The target is a bacterial protein annotated as containing a dATP/dGTP diphosphohydrolase N-terminal domain, and the sequence used here may be just one domain of it.

Target sequence: MQSFDQALQVIAGIMRDGVAKHPDNEWVRRSVEYHIGRAEEHLLLLRDGEQLEDHLAHAATRLLMALTLREIG

The binder is a 121-residue nanobody, numbered sequentially along its chain rather than by an antibody scheme.

Starting nanobody: QVQLQESGGGLVQPGGSLRLSCAASGRTSSSDVWSWFRQAPGKEREFVATAYWRLGMIFYADSVQGRFTVSRDNAKNTVYLQMNSLKPEDTAVYYCAIIKVGRYGAIGDYWGQGTQVTVSS

Co-folded model of the target and the binder:
Amino acid sequence: MQSFDQALQVIAGIMRDGVAKHPDNEWVRRSVEYHIGRAEEHLLLLRDGEQLEDHLAHAATRLLMALTLREIG
Amino acid sequence: QVQLQESGGGLVQPGGSLRLSCAASGRTSSSDVWSWFRQAPGKEREFVATAYWRLGMIFYADSVQGRFTVSRDNAKNTVYLQMNSLKPEDTAVYYCAIIKVGRYGAIGDYWGQGTQVTVSS
């Protein structure tokens, strides 16, 4: 059974960069729907073959944020 | 609704260590975001560390990575900042902050009054 650790480290790296740029924790102030929309944008870029950033990892990060916020209530 | 009290600051020589505490009164939860900031005289407030307890993730500013460690004691409703290998540039007032997060995003931001850390010979 393969571990998720490597994928989680990629997500953690994206979050680390985000916290460094936005130390006010902007993502916790956004809605679940906002993060889903950001993930959809990344998935469209991924399917179009755009390679300027890791769209799969960014989409996964946004969905993790969305799940985190959904489960608070 | 949350009051924060920092403690543990003081004067220390370069290379020394200090442990800061941030005790919260009032209700907190694992969904709340805890952060440490610092402000040196004449400078803008600077991010030090942020803990997302529900995610099990703690992130540090590059300037303190590897030297500072955040931890918590849930029974005491207290978060700690262990500061090792202190440098003169770490001299600042250190603040702890909580973003209380509810079902629909942030409910409010709460700050402590700060504790002075001075790193000098």

The site is mostly helical. The target presents Ala12, Met15, Arg16 and Val19 on one helix, Pro23 and Asn25 in the following loop, then Trp27, Val28 and Arg29, with Leu64 through Gly73 forming a C-terminal edge. The nanobody meets it with all three CDRs and part of its framework.

All structures and outcomes here come from computational prediction, not measurement. Each candidate is built on and compared with the template, the best design up to that point.

## Candidate 1: Gly102

Gly102→Ser changes a CDR3 residue that only grazes target Ile72. Predicted binding after the mutation is stronger, and this becomes the template. Serine makes the same light contact, so the contacts do not explain the gain, though it may restrain a loop that glycine leaves flexible.

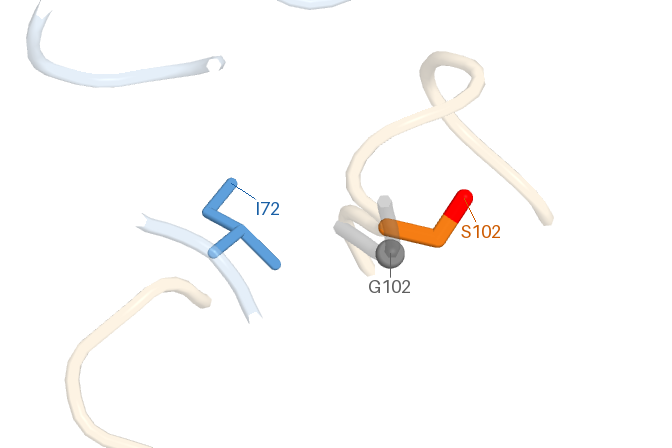
Gly102→Ser beside target Ile72, with the old side chain in gray, the new one in orange and target residues in blue. In every panel, a dashed line is a polar contact in that particular model; a bond that most other predictions lack is treated as absent in the text.

## Candidate 2: Tyr52

Tyr52→Asn replaces a CDR2 ring that lies against target Met15, Val19, Asn25 and Trp27 and hydrogen-bonds to Asn25 and Trp27. Once it is made, the binder is expected to grip far more loosely than the template, and no reliable bound structure emerges. Asparagine can form hydrogen bonds, but probably lacks the reach and nonpolar surface this pocket needs.

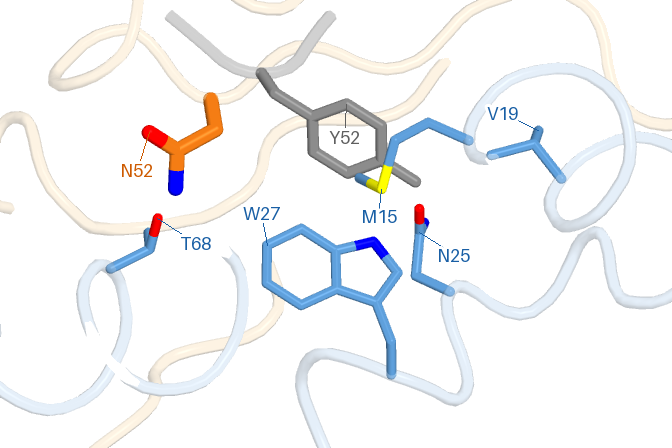
Tyr52→Asn with target Met15, Val19, Asn25, Trp27 and Thr68.

## Candidate 3: Tyr52, Gly105 and Ala106

Tyr52→Lys/Gly105→Arg/Ala106→Gly alters the same tyrosine and two CDR3 residues. Gly105 brushes target Val28, while Ala106 shares a backbone hydrogen bond with Val28 and rests against Arg29. The computed result is a large loss in affinity, with no dependable placement of the binder. Losing the tyrosine could be enough, but the CDR3 mutations may contribute.

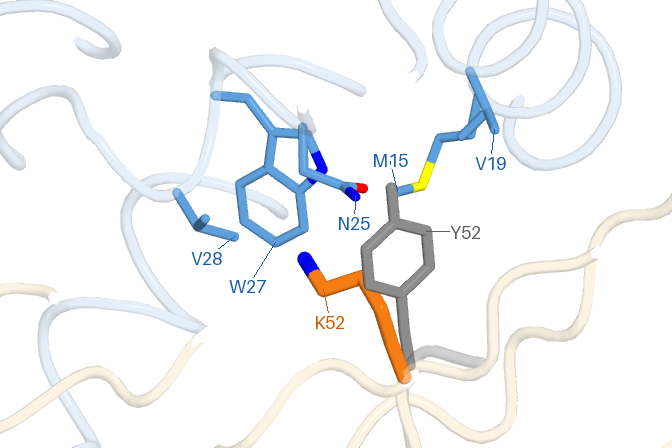
Tyr52→Lys overlaid on the template's pose, with target Met15, Val19, Asn25, Trp27 and Val28.

## Candidate 4: Thr50, Phe59 and Val101

In Thr50→Phe/Phe59→Leu/Val101→Met, the original CDR2 threonine lightly meets target Val19 and Asn25, the phenylalanine covers Ala12, Met15 and Arg16, and the CDR3 valine contacts Val28 and Ile72. Modelled binding is much weaker, and the arrangement of the complex is uncertain. Larger side chains at 50 and 101 may crowd the interface, but no single mutation can be blamed.

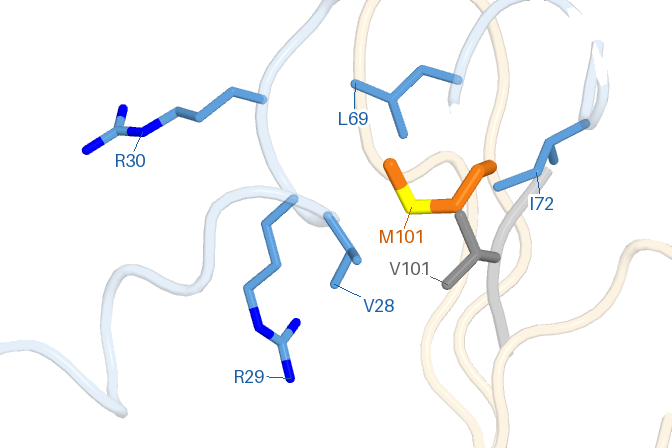
Val101→Met with target Val28, Arg29, Arg30, Leu69 and Ile72.

## Candidate 5: Thr50, Tyr52 and Val101

Thr50→Pro/Tyr52→Arg/Val101→Ala changes both binder residues beside target Val19 and Asn25, and trims the valine that meets Val28 and Ile72. The predicted grip is far looser than the template's, without a trustworthy docked structure. Proline may distort the strand leading into CDR2, and arginine puts a charge where the ring was. Their effects cannot be separated from the alanine's.

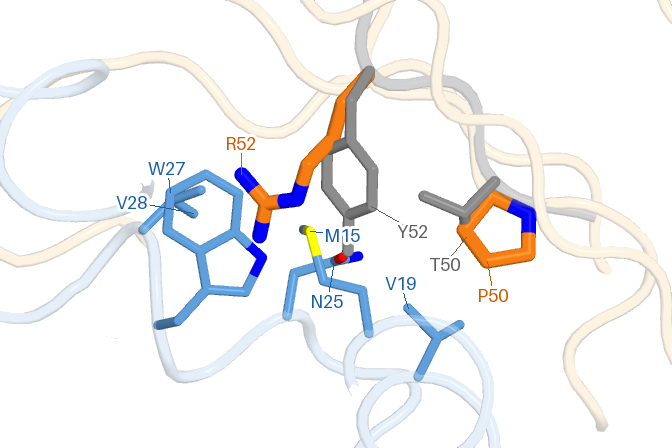
Tyr52→Arg and Thr50→Pro overlaid on the template's pose, with target Met15, Val19, Asn25, Trp27 and Val28.

## Candidate 6: Arg54

Arg54→Ser shortens a CDR2 side chain that skims target Thr68 and Glu71. The prediction is a gain in affinity, and the mutation joins Ser102 in the template. Serine keeps only a faint contact with Thr68. Elsewhere, binder Ile99 reaches target Arg29, and binder Ala106 loses its backbone bond to Val28. The arginine has no salt bridge to Glu71 to give up, so removing a long, flexible side chain may cost little and let the binder settle differently.

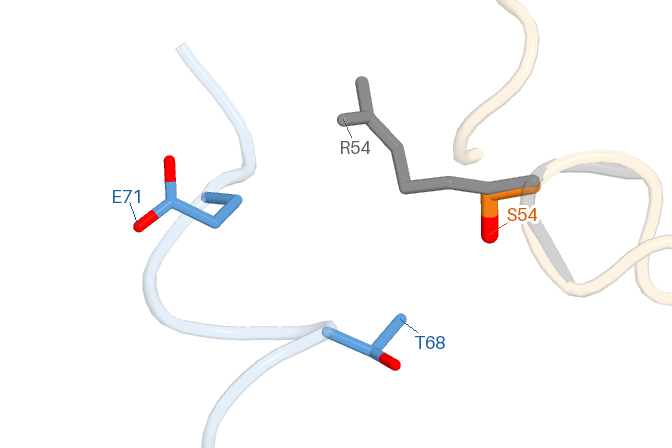
Arg54→Ser with target Thr68 and Glu71.

## Candidate 7: Ser31

Ser31→Gln lengthens a CDR1 residue that sits against target Ile72. Binding is predicted to be weaker. Glutamine still meets Ile72, but binder Ile99 loses contact with target Arg29. The longer polar side chain gains no new partner and may nudge the neighboring CDR3.

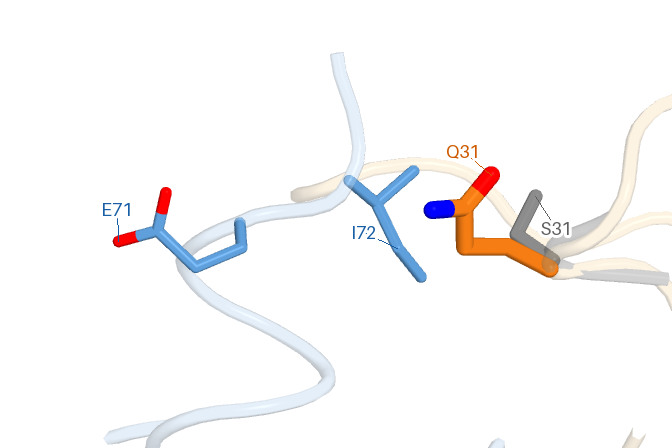
Ser31→Gln with target Glu71 and Ile72.

## Candidate 8: Tyr52

Tyr52→Arg, now on its own, replaces the ring among target Met15, Val19, Asn25 and Trp27. The binder is expected to hold far less tightly than the template, and cannot be placed with confidence. This mutation could therefore account for the result of candidate 5 by itself. Arginine has length and hydrogen-bond donors, but its charge and flexibility probably suit this largely nonpolar pocket poorly.

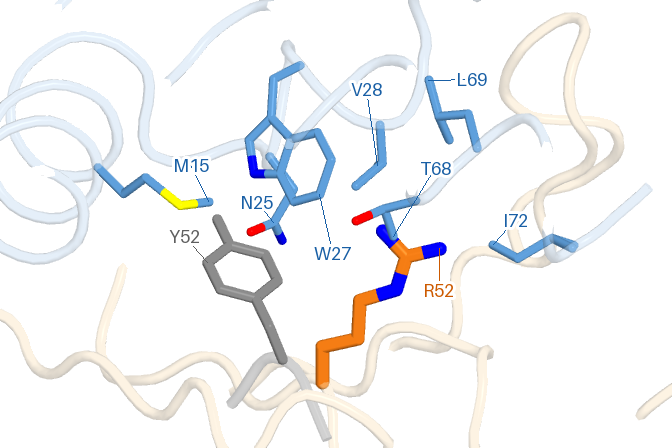
Tyr52→Arg with nearby target residues including Met15, Asn25, Trp27 and Val28.

## Candidate 9: Gly108

Gly108→Ser adds a side chain at a CDR3 position with no persistent target contact. The computed effect is a loss in affinity. Serine also stays clear of the target, while contact with target Arg29 passes from binder Ile99 to Ile107. The effect is presumably indirect, through the shape of the loop.

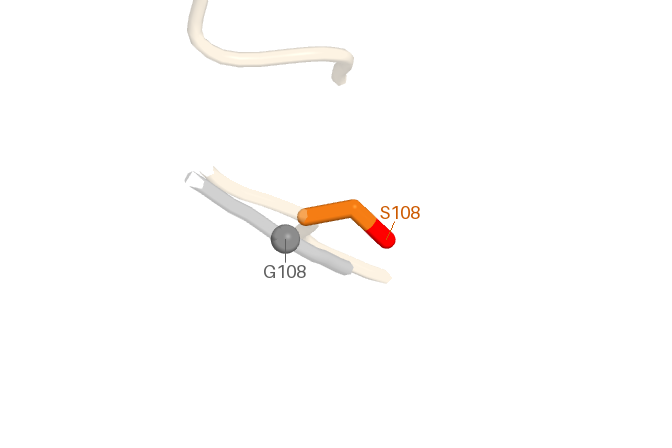
Gly108→Ser, with no target residue close enough to be drawn.

## Candidate 10: Val101, Ile107 and Gly108

Val101→Ala/Ile107→Thr/Gly108→Ser trims the valine against target Val28 and Ile72 and changes two CDR3 residues that have no lasting contact. Modelled binding is stronger, and all three mutations enter the template.

Thr107 lies against target Arg29 and hydrogen-bonds to it, while Ala101 only brushes Val28, Leu69 and Ile72. Ser108 remains out of contact. Binder Arg103 gains a backbone hydrogen bond with target Val32 and contact with Arg70, and binder Ser35 bonds to target Asn25. The salt bridge from binder Asp62 to target Arg16 is lost.

CDR3 appears to reseat, with the smaller alanine perhaps making room and threonine supplying a hydroxyl that isoleucine lacks. The credit belongs to the set, especially as Ser108 alone was unfavorable.

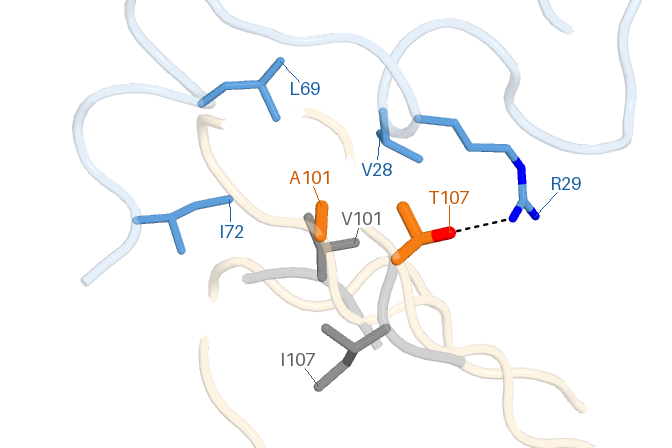
Val101→Ala and Ile107→Thr with target Val28, Arg29, Leu69 and Ile72.

## Candidate 11: Phe59

Phe59→Leu removes the ring spanning target Ala12, Met15 and Arg16. The predicted grip is looser than the template's. Leucine keeps Met15 and Arg16 but misses Ala12, and binder Tyr52 loses target Val19, although binder Thr50 gains a hydrogen bond to Asn25. A broad ring probably covers this helix face better than a smaller, branched side chain.

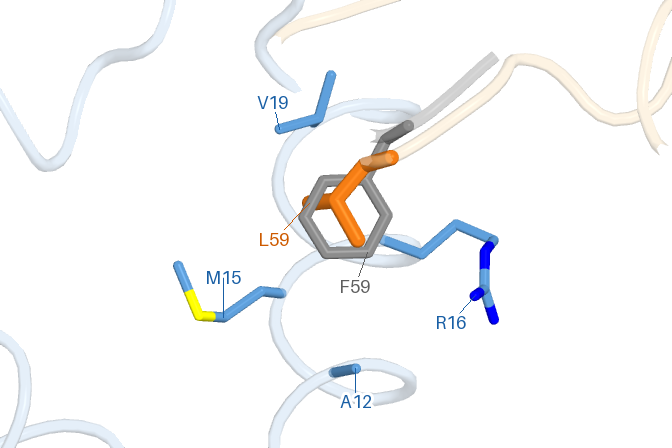
Phe59→Leu with target Ala12, Met15, Arg16 and Val19.

## Candidate 12: Tyr52

Tyr52→Val puts a small hydrophobic residue in place of the ring that contacts target Met15, Val19, Asn25 and Trp27. The calculation gives a large loss in affinity. Valine reaches only Trp27, tyrosine's hydrogen bonds disappear, and binder Leu55 loses Trp27. Binder Thr50 now meets and bonds to target Asn25, but this apparently cannot offset an underfilled pocket.

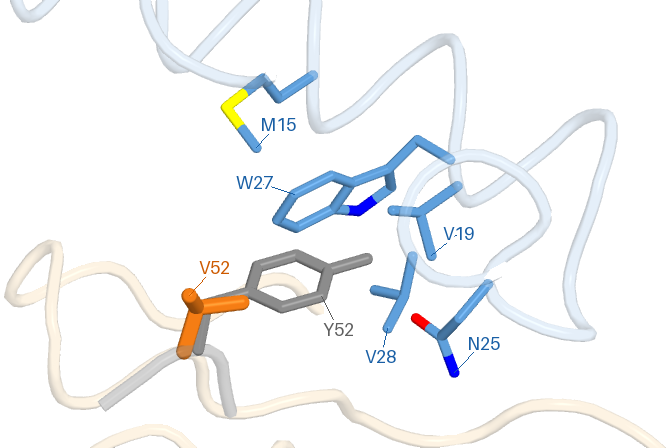
Tyr52→Val with target Met15, Val19, Asn25, Trp27 and Val28.

## Candidate 13: Tyr52

Tyr52→Leu brings a larger aliphatic side chain to the same pocket, between target Met15, Val19, Asn25 and Trp27. Predicted binding is much weaker. Leucine also contacts only Trp27, and binder Leu55 again loses that residue. Binder Asp62 and Gln65 form polar links to target Arg16, and binder Arg103 meets Gly73, yet these peripheral gains do not compensate. Hydrophobicity without tyrosine's shape and hydrogen bonding seems insufficient.

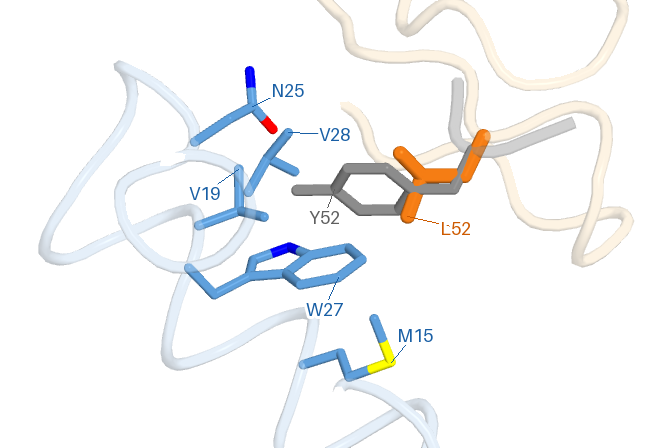
Tyr52→Leu with target Met15, Val19, Asn25, Trp27 and Val28.

## Candidate 14: Thr50, Phe59 and Asp109

Thr50→Ser/Phe59→Leu/Asp109→Glu changes the threonine near target Val19 and Asn25, the ring over Ala12, Met15 and Arg16, and the CDR3 aspartate that forms a salt bridge with Arg29. The binder is expected to grip far more loosely than the template.

Ser50 hydrogen-bonds to Asn25 and Glu109 keeps the salt bridge, but Leu59 misses Arg16. Binder Tyr52 no longer nestles against target Val19 and Asn25, and binder Leu55 loses Met15. These conservative mutations seem to loosen the CDR2 packing together. Leu59 alone was unfavorable, but the shares of the other two are unknown.

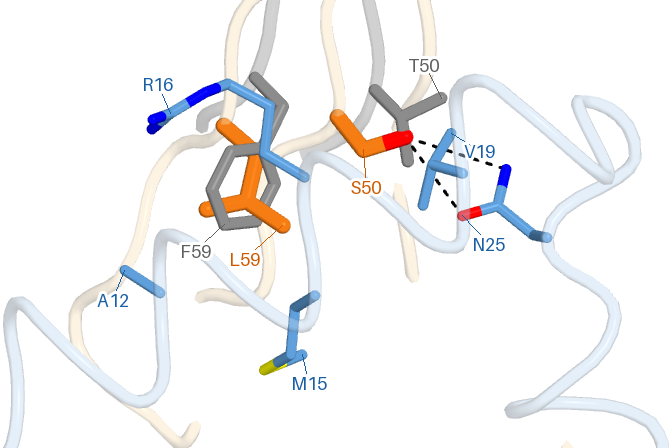
Phe59→Leu and Thr50→Ser with target Ala12, Met15, Arg16, Val19 and Asn25.

## Candidate 15: Tyr52, Ala101 and Arg103

Tyr52→Phe/Ala101→Val/Arg103→Lys removes the hydroxyl from the pocket ring and restores valine where alanine skims target Val28, Leu69 and Ile72. It also replaces an arginine that hydrogen-bonds to the backbone of target Val32, Arg70 and Ile72. The modelled outcome is a loss in affinity.

Phe52 keeps tyrosine's packing but not its hydrogen bonds. Val101 contacts Val28 and Ile72, while Lys103 leans on Ile72 without arginine's bonds. Binder Ser35 and Ile99 lose target Asn25, and the salt bridge from binder Asp62 to Arg16 returns. This loss is milder than with any nonaromatic residue at 52, suggesting that the ring does much of the work, though the three mutations cannot be weighed separately.

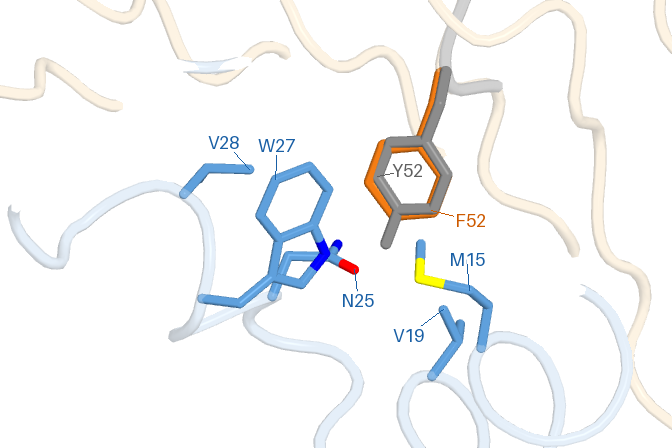
Tyr52→Phe with target Met15, Val19, Asn25, Trp27 and Val28.

## Candidate 16: Ser102

Ser102→Gly reverts a serine that now lightly contacts target Arg30, Leu69 and Ile72. Computed binding is weaker. Glycine grazes only Ile72, and binder Arg103 no longer rests against target Arg70. Serine is thus preferred in two backgrounds, perhaps because it steadies this part of CDR3.

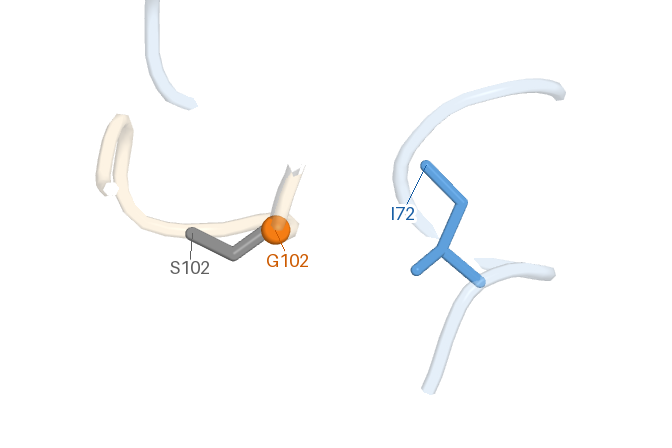
Ser102→Gly beside target Ile72.

## Candidate 17: Ser31, Tyr52 and Phe59

Ser31→Ile/Tyr52→Ile/Phe59→Tyr changes the serine against target Ile72, the tyrosine in the Met15 and Trp27 pocket, and the ring over Ala12, Met15 and Arg16. The predicted grip is far looser than the template's, and no convincing complex forms. The valine and leucine results make Ile52 the likeliest cause, leaving Ile31 and Tyr59 unjudged.

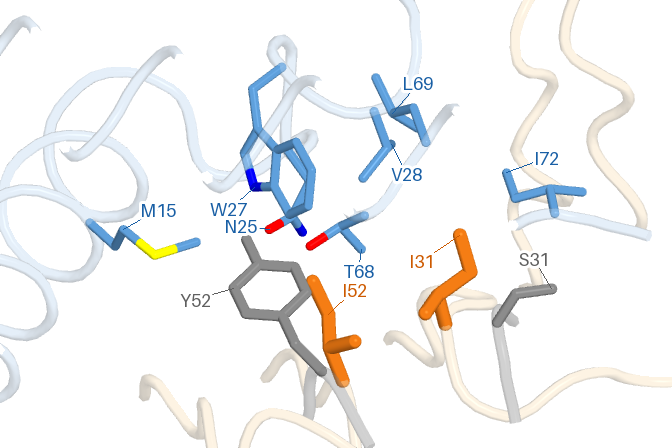
Tyr52→Ile and Ser31→Ile with nearby target residues including Met15, Asn25, Trp27 and Ile72.

## The resulting design

The best design is candidate 10, which carries Arg54→Ser/Val101→Ala/Gly102→Ser/Ile107→Thr/Gly108→Ser. It is predicted to bind much more strongly than the starting nanobody, and its interface is modelled with confidence.

Final nanobody: QVQLQESGGGLVQPGGSLRLSCAASGRTSSSDVWSWFRQAPGKEREFVATAYWSLGMIFYADSVQGRFTVSRDNAKNTVYLQMNSLKPEDTAVYYCAIIKASRYGATSDYWGQGTQVTVSS

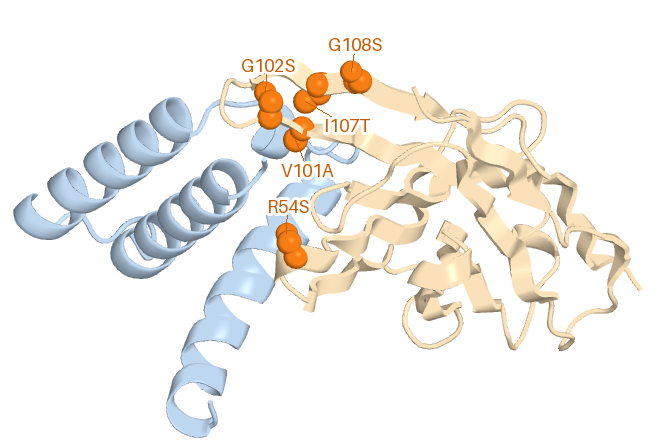
The whole final complex, with the target in pale blue, the binder in pale orange and side chains that differ from the start as orange spheres.

## What the target wants

Above all, the predictions favor tyrosine at binder position 52, with its ring among target Met15, Val19, Asn25 and Trp27 and its hydrogen bonds to the last two. Around it, binder Leu55, Met57 and Phe59 cover target Met15 and its neighbors, with phenylalanine preferred to leucine at 59. Framework Phe37 and Phe47 cover target Pro23, although they, like Leu55 and Met57, were never varied.

On the CDR3 side, the favored design meets target Arg29 with a hydroxyl at 107 and an acid at 109, and uses Arg103 to bond to exposed target backbone. It has small residues at 101 and 102. Ala101, Thr107 and Ser108 are supported only as a group. At the rim, serine is preferred to glutamine at 31 and to arginine at 54.

The predictions argue against nonaromatic residues at 52, glycine at 102, and Ser108 introduced alone. They also discourage trading packing around target Met15 and Trp27 for extra polar contacts, since such contacts repeatedly appear in candidates with weaker computed binding.